Biochemist: The target is GTP cyclohydrolase I from Myxococcia: MARKTSARRVSKSEQQRSVTAAGQPSLPAMERAVASFLTAAGLDPSAHRELSETPALVAAAWAEEFLDGYRRDPRRILEERIDVGEPRLDEMVTLTGLEFQSVCPHHLLPYGGVAQLAYLPGRYVAGFGQIVGVLDCLSHRLVLQEDLAKQVARALQEGLEARGVAVRLEAQQSCMALRGGRQAHARVVTEAFAGTEAQQREIRARFAGAVGSR

The starting minibinder is: MRRFIVRAQVSTPRGDFEVIIPLRAEDDESDADIEADGREKMRLHELLSADEPDITVRITVEDA

Structure prediction before any mutation:
Amino acid sequence: MARKTSARRVSKSEQQRSVTAAGQPSLPAMERAVASFLTAAGLDPSAHRELSETPALVAAAWAEEFLDGYRRDPRRILEERIDVGEPRLDEMVTLTGLEFQSVCPHHLLPYGGVAQLAYLPGRYVAGFGQIVGVLDCLSHRLVLQEDLAKQVARALQEGLEARGVAVRLEAQQSCMALRGGRQAHARVVTEAFAGTEAQQREIRARFAGAVGSR
Amino acid sequence: MRRFIVRAQVSTPRGDFEVIIPLRAEDDESDADIEADGREKMRLHELLSADEPDITVRITVEDA
């Protein structure tokens, strides 16, 4: 039996397994769900001043901040790119010190930290804010850290037709801070690359020299 | 061949970050030309976002 592994399977499968939006959020429905959750957990949100507004505050924070990336499209963020023609810009462009926050789909716990994004420009470049906006858009979703890195790398490579993209995320996971031996300072590092195999090899080598991996 | 690093310190309403572009220059290029080239490459990224009206950029060029 011959088994063939599709070159698109890993990337396409991960995109298809991503948690995607099914519709618009309803703040009143979210408020009711949160109040019901607290009640099911054995609390009475109406009996405590600190909990009386919690359903509304949670609904607003989640719909308007934590998950607002579902209302944005990274392809549209990058549409106002500039065609620089033949690749005059053969230098790697690295953005470092970027902050990000996201939410893990397993327990709906936050994780966050710092990101480094690098690309080798091809035909197109985009503004610093557009590139950061792609990270922000994709981070504001329910996504595993390793999948977030892959999604950002792919979005930048496709949106800019880059000659390679590298992404490094270094984040503190709330589950490690709250349980796993109380390792509050531990960080999880994930990296992802996009482009052809040759392009990924090239930028991986250059990115390793640039990253400062401590 | 000479090596340089162009750095941009970028401030936005959503936070601060740094952009780094390593440059290579021919031995006969002046430092002024290298600095101008590095600044031009960074400025291509400053002017492309309609959604970032309050971005501030400080650019430096240094030997690598």

Structural biologist: Every structure and every effect on binding here is a computed prediction, not a measurement.

Biochemist: What happens with Glu52Leu in the binder?

Structural biologist: Glu52 sits in a loop, against the target's Gly129. The replacement is predicted to be advantageous and joins the running best. Leu52 reaches the target's Phe128 as well as Gly129, and a nonpolar side chain probably suits that surface better than a carboxylate. Elsewhere, binder Arg14 gains a salt bridge to target Asp136, while binder His45 loses its hydrogen bond to target Tyr119.

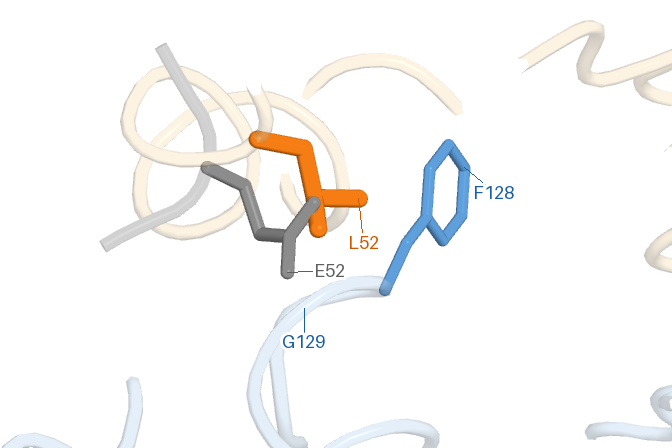
Glu52Leu beside the target's Phe128 and Gly129, with the old side chain gray, the new one orange and target residues blue. Each close-up shows one of several predicted models, with close polar atoms joined by dashes; the discussion ignores those that don't recur across predictions.

Biochemist: And Thr12Ser?

Structural biologist: Thr12, in the first strand, has no consistent contact with the target. Serine is predicted to be tolerated, leaving the running best as it is. It also stays clear of the target, so the missing methyl group probably matters little.

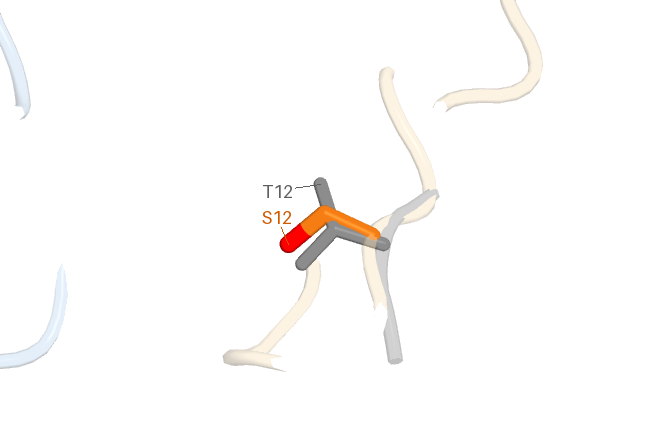
Thr12Ser, with no target residue close enough to draw.

Biochemist: What about Ile20Leu + Glu46Arg?

Structural biologist: Ile20, in the second strand, hydrogen-bonds backbone to backbone with target Thr94. Glu46, in the helix, rests against target Phe128. The pair is predicted to be damaging and is dropped. Leu20 keeps the backbone bond, but Arg46 only grazes Phe128, and binder Leu52 loses that ring. Poorer coverage of Phe128 may be the cause, though this step cannot separate the replacements.

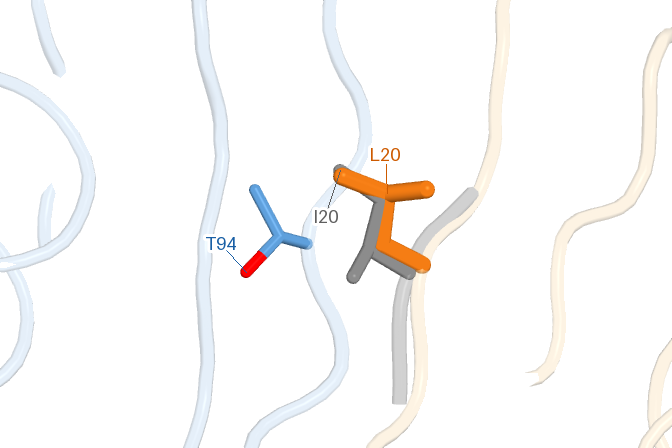
Ile20Leu beside the target's Thr94.

Biochemist: How does Asp33Ser + Glu46Arg fare?

Structural biologist: Asp33 is a helix residue away from the interface, and Glu46 lies on target Phe128. This combination is also predicted to be damaging. Ser33 finds no partner, Arg46 hardly reaches Phe128, and binder Leu52 again comes off the ring. The repetition casts suspicion on the arginine.

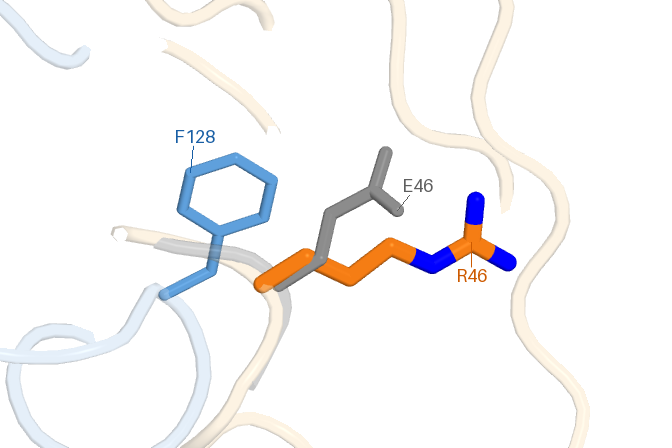
Glu46Arg beside the target's Phe128.

Biochemist: And Ile5Leu + Glu46Arg?

Structural biologist: Ile5, in the first strand, does not engage the target, unlike Glu46. The prediction is again a damaging one. Leu5 remains off the interface, and binder Ile21 loses touch with target Glu91. Here Arg46 does lie against Phe128, so losing that contact cannot be the whole explanation.

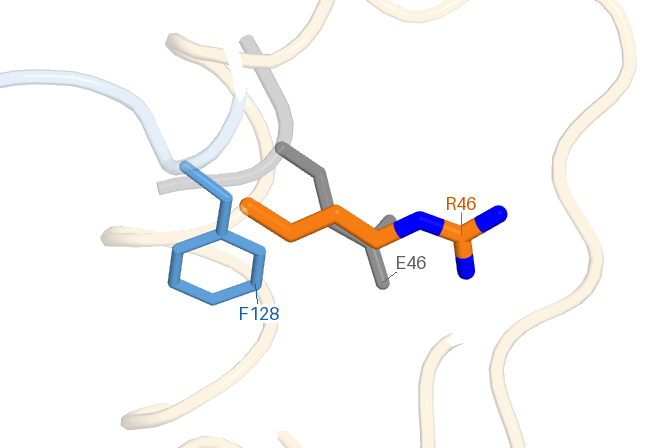
Glu46Arg and the target's Phe128.

Biochemist: What does Ile20Leu do alone?

Structural biologist: Ile20 meets target Thr94 through its backbone. The replacement is predicted to be tolerated, without displacing the running best. Leucine preserves the hydrogen bond, as expected for a main-chain interaction. That points toward Glu46Arg as the trouble in their earlier pairing.

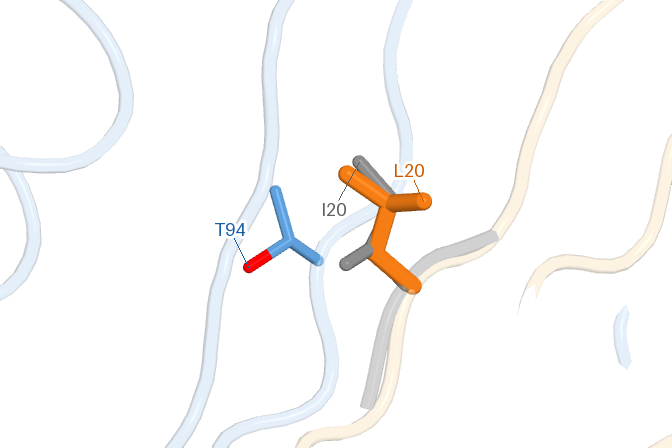
Ile20Leu with the target's Thr94.

Biochemist: What comes of Glu46Arg + Asp51Met?

Structural biologist: Glu46 touches target Phe128, while Asp51, in the loop, has no regular partner. Together they are predicted to be damaging, so neither is kept. Met51 picks up target Ile77, but Arg46 only brushes Phe128. With every Glu46Arg combination faring worse, the charge reversal or the longer side chain is a likely liability, though it never appears alone.

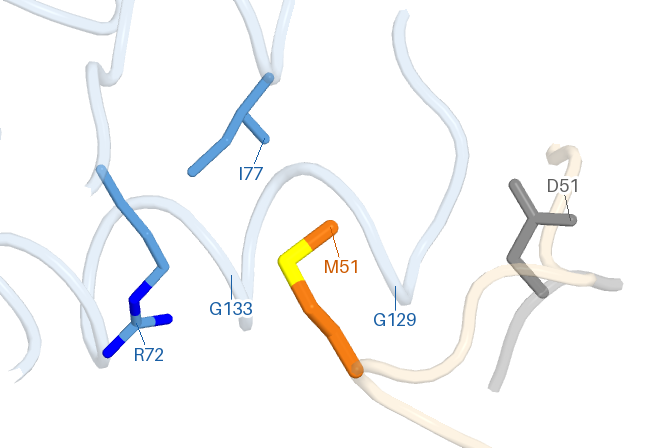
Asp51Met, with the old binder laid onto the new pose, near the target's Arg72, Ile77, Gly129 and Gly133.

Biochemist: And Ile20Pro + Val57Leu?

Structural biologist: Ile20 pairs with the backbone of target Thr94, and Val57, in the third strand, touches target Phe128. This step is predicted to be severely damaging, and no reliable bound arrangement emerges. Proline lacks an amide hydrogen and fits strands poorly, so it could break the pairing that leucine preserves. The larger Leu57 may also contribute.

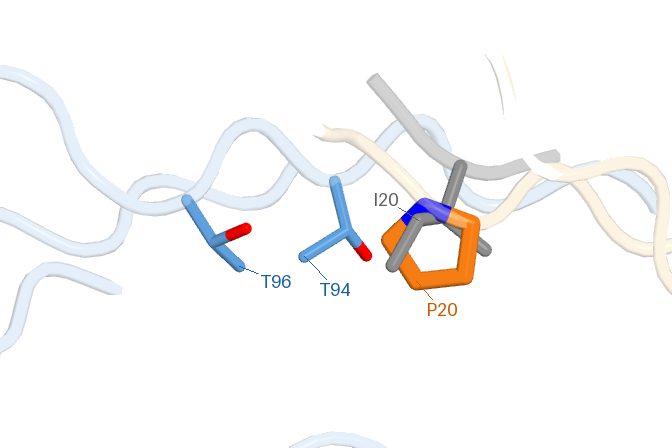
Ile20Pro, laid onto the earlier design's pose, near the target's Thr94 and Thr96.

Biochemist: What about Ser49Ala?

Structural biologist: In the running best, this loop serine hydrogen-bonds to the backbone of target Phe128 and Gly129 and nestles against Phe128. Alanine is predicted to be damaging. It holds none of those contacts, and binder His45 loses its hydrogen bond to the backbone of target Ala126. The hydroxyl probably anchors the binder to this target loop.

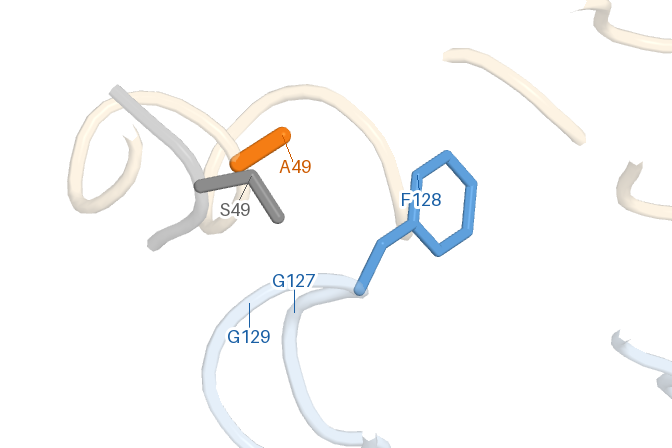
Ser49Ala beside the target's Gly127, Phe128 and Gly129.

Biochemist: How about Leu44Lys?

Structural biologist: Leu44, in the helix, lightly touches the target's Ile82, Val84 and Arg88. The replacement is predicted to be damaging. Lysine retains only a glancing contact with Ile82. A positive charge may be unwelcome beside nonpolar side chains and an arginine.

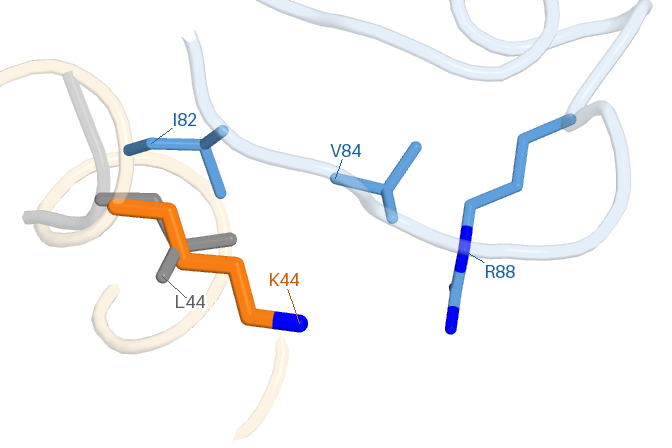
Leu44Lys near the target's Ile82, Val84 and Arg88.

Biochemist: And Glu46Pro?

Structural biologist: This takes away the glutamate lying against target Phe128. It is predicted to be highly damaging, with the binder's placement left uncertain. Proline probably distorts the helix right beside binder His45, which sits at the heart of the interface.

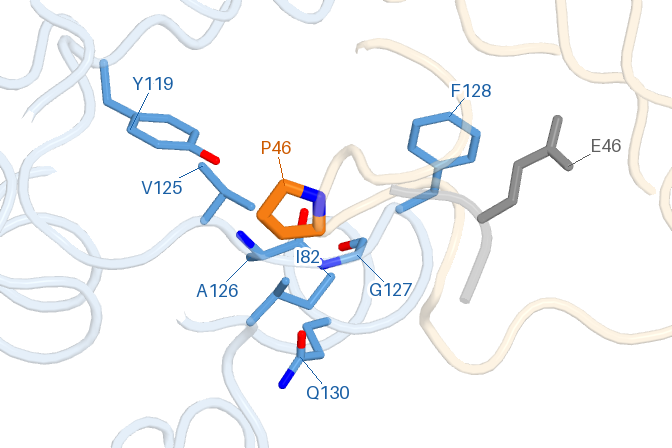
Glu46Pro, laid onto the earlier design's pose, near the target's Ile82, Tyr119, Val125, Ala126, Gly127, Phe128 and Gln130.

Biochemist: What does Leu44Ala do?

Structural biologist: It shortens the leucine that skims target Ile82, Val84 and Arg88. The predicted effect is severely damaging. Ala44 only grazes Ile82, and binder His45 loses its bond to the backbone of target Ala126. Such light contacts hardly explain so large a loss, but leucine's nonpolar bulk may help seat the helix, a job lysine and alanine would both do less well.

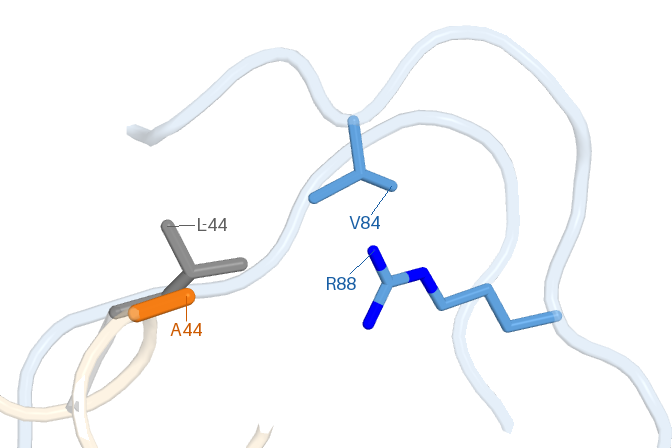
Leu44Ala near the target's Val84 and Arg88.

Biochemist: What happens with Leu48Arg?

Structural biologist: Leu48, in the loop, lies against the target's Arg81, Ile82 and Gln130. Arginine is predicted to be tolerated, and the running best keeps leucine. Arg48 makes no lasting contact, so the contacts do not explain the unchanged outcome. Perhaps this position contributes less than it appears to.

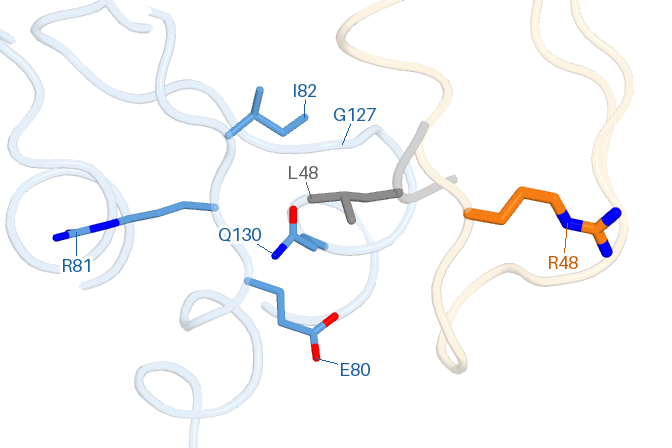
Leu48Arg near the target's Glu80, Arg81, Ile82, Gly127 and Gln130.

Biochemist: And Arg14Leu?

Structural biologist: Arg14, in another loop, forms the salt bridge with target Asp136. Replacing it is predicted to be damaging. Leu14 has no partner, and the binder's Val19, His45 and Leu48 lose contact with the target's Leu95, Val93 and Gln130, respectively. Binder Leu23 now touches target Arg88, and binder Glu29 and Asp37 form salt bridges with it, without making up the loss. The Asp136 pairing probably helps hold the binder in position.

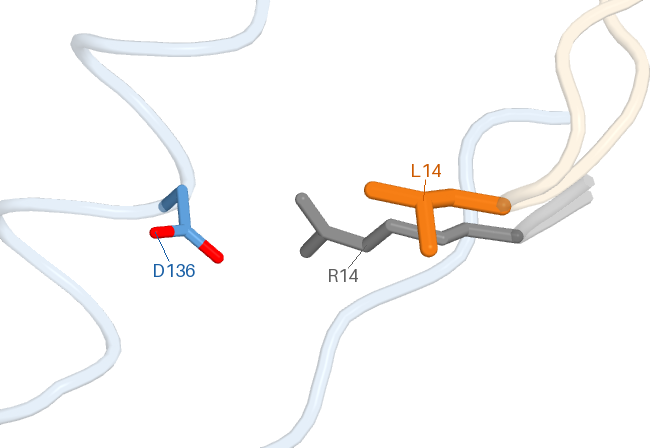
Arg14Leu beside the target's Asp136.

Biochemist: What about Phe17Trp?

Structural biologist: Phe17, in the second strand, sits among the target's Leu95, Leu98, Phe128 and Val132. Tryptophan is predicted to be damaging. It keeps those neighbors and adds Gly97, but the binder loses the Arg14 salt bridge, Val19's contact with target Leu95 and His45's with target Val93. New contacts form at target Arg88 and Leu89, suggesting that the larger ring nudges the binder out of its seat.

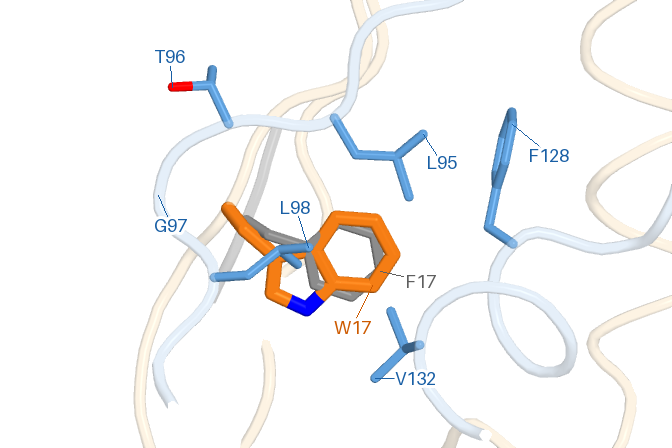
Phe17Trp among the target's Leu95, Thr96, Gly97, Leu98, Phe128 and Val132.

Biochemist: How does Leu44Gln + Glu46Phe fare?

Structural biologist: Leu44 brushes target Ile82, Val84 and Arg88, and Glu46 rests on target Phe128. The pair is predicted to be damaging. Gln44 hydrogen-bonds to Arg88 and Phe46 meets Phe128, but binder Leu48 loses target Ile82 and binder Leu52 loses Phe128. Those losses may outweigh the new bond, and either replacement could be responsible.

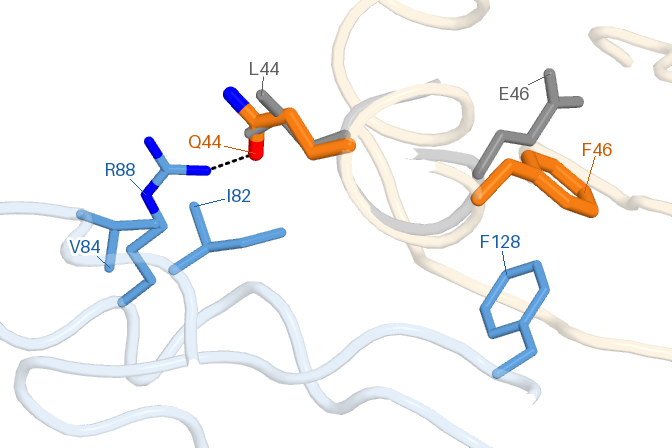
Leu44Gln + Glu46Phe near the target's Ile82, Val84, Arg88 and Phe128.

Biochemist: And Ile20Leu + Arg39Val?

Structural biologist: Ile20 has its backbone bond to target Thr94, while Arg39, in the helix, makes no regular target contact. This step is predicted to be advantageous, and both replacements enter the running best. Leu20 keeps the bond and Val39 stays off the target, so the contacts do not explain the gain. Since Ile20Leu alone makes little difference, Arg39Val or the combination probably matters, perhaps through the binder's own fold or charge.

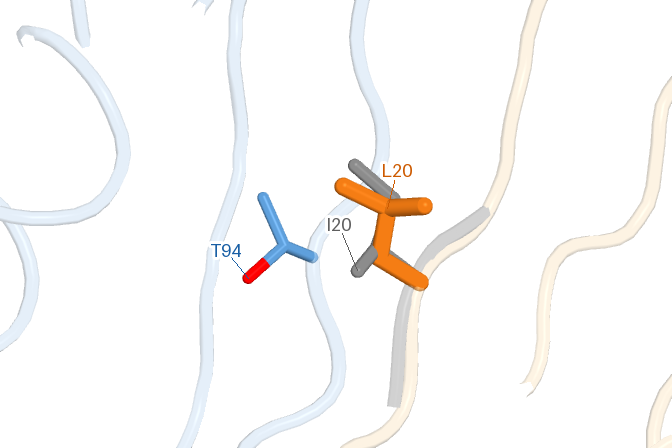
Ile20Leu next to the target's Thr94.

Biochemist: Which design is best overall?

Structural biologist: The one carrying Ile20Leu + Arg39Val + Glu52Leu. It is predicted to bind far better than the start, with a confidently modelled interface. Its sequence is: MRRFIVRAQVSTPRGDFEVLIPLRAEDDESDADIEADGVEKMRLHELLSADLPDITVRITVEDA

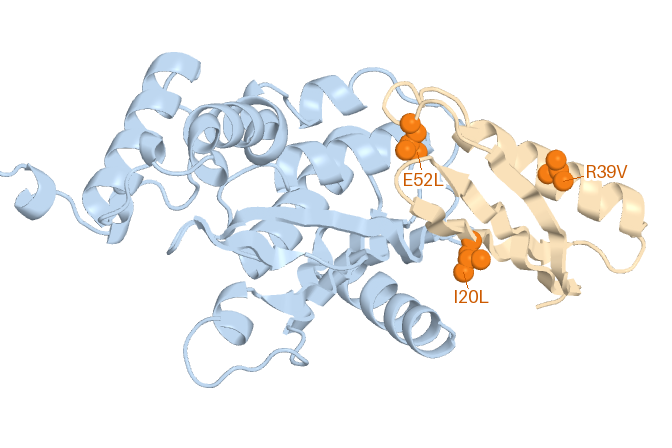
The whole final complex, with the target pale blue, the binder pale orange and side chains that differ from the start as orange spheres.

Biochemist: So what does this target want from a binder?

Structural biologist: The predictions favor a strand whose backbone pairs with target Thr94 and Thr96 through binder positions 20 and 18, with isoleucine or leucine at 20. They also favor a largely nonpolar cover for target Phe128, supplied by binder Val10, Phe17, Val19, Met42, Leu52 and Val57. Phenylalanine suits 17 better than tryptophan, and leucine suits 52 better than glutamate. Leucine is also preferred at 44, beside target Ile82.

Around that core, the favored design has binder His45 and Ser49 hydrogen-bonding to the backbone of the target loop from Ala126 to Gly129, and it keeps Glu46. Binder Arg14 pairs with target Asp136, while binder Arg24 and Lys41, neither of them varied, pair with target Asp90 and Glu91. Positions 12 and 48 look more forgiving.

The predictions argue against proline in the pairing strand or at 46, a small or charged residue at 44, and removing the Ser49 hydroxyl or the Arg14 charge. Arginine at 46 is probably best avoided too.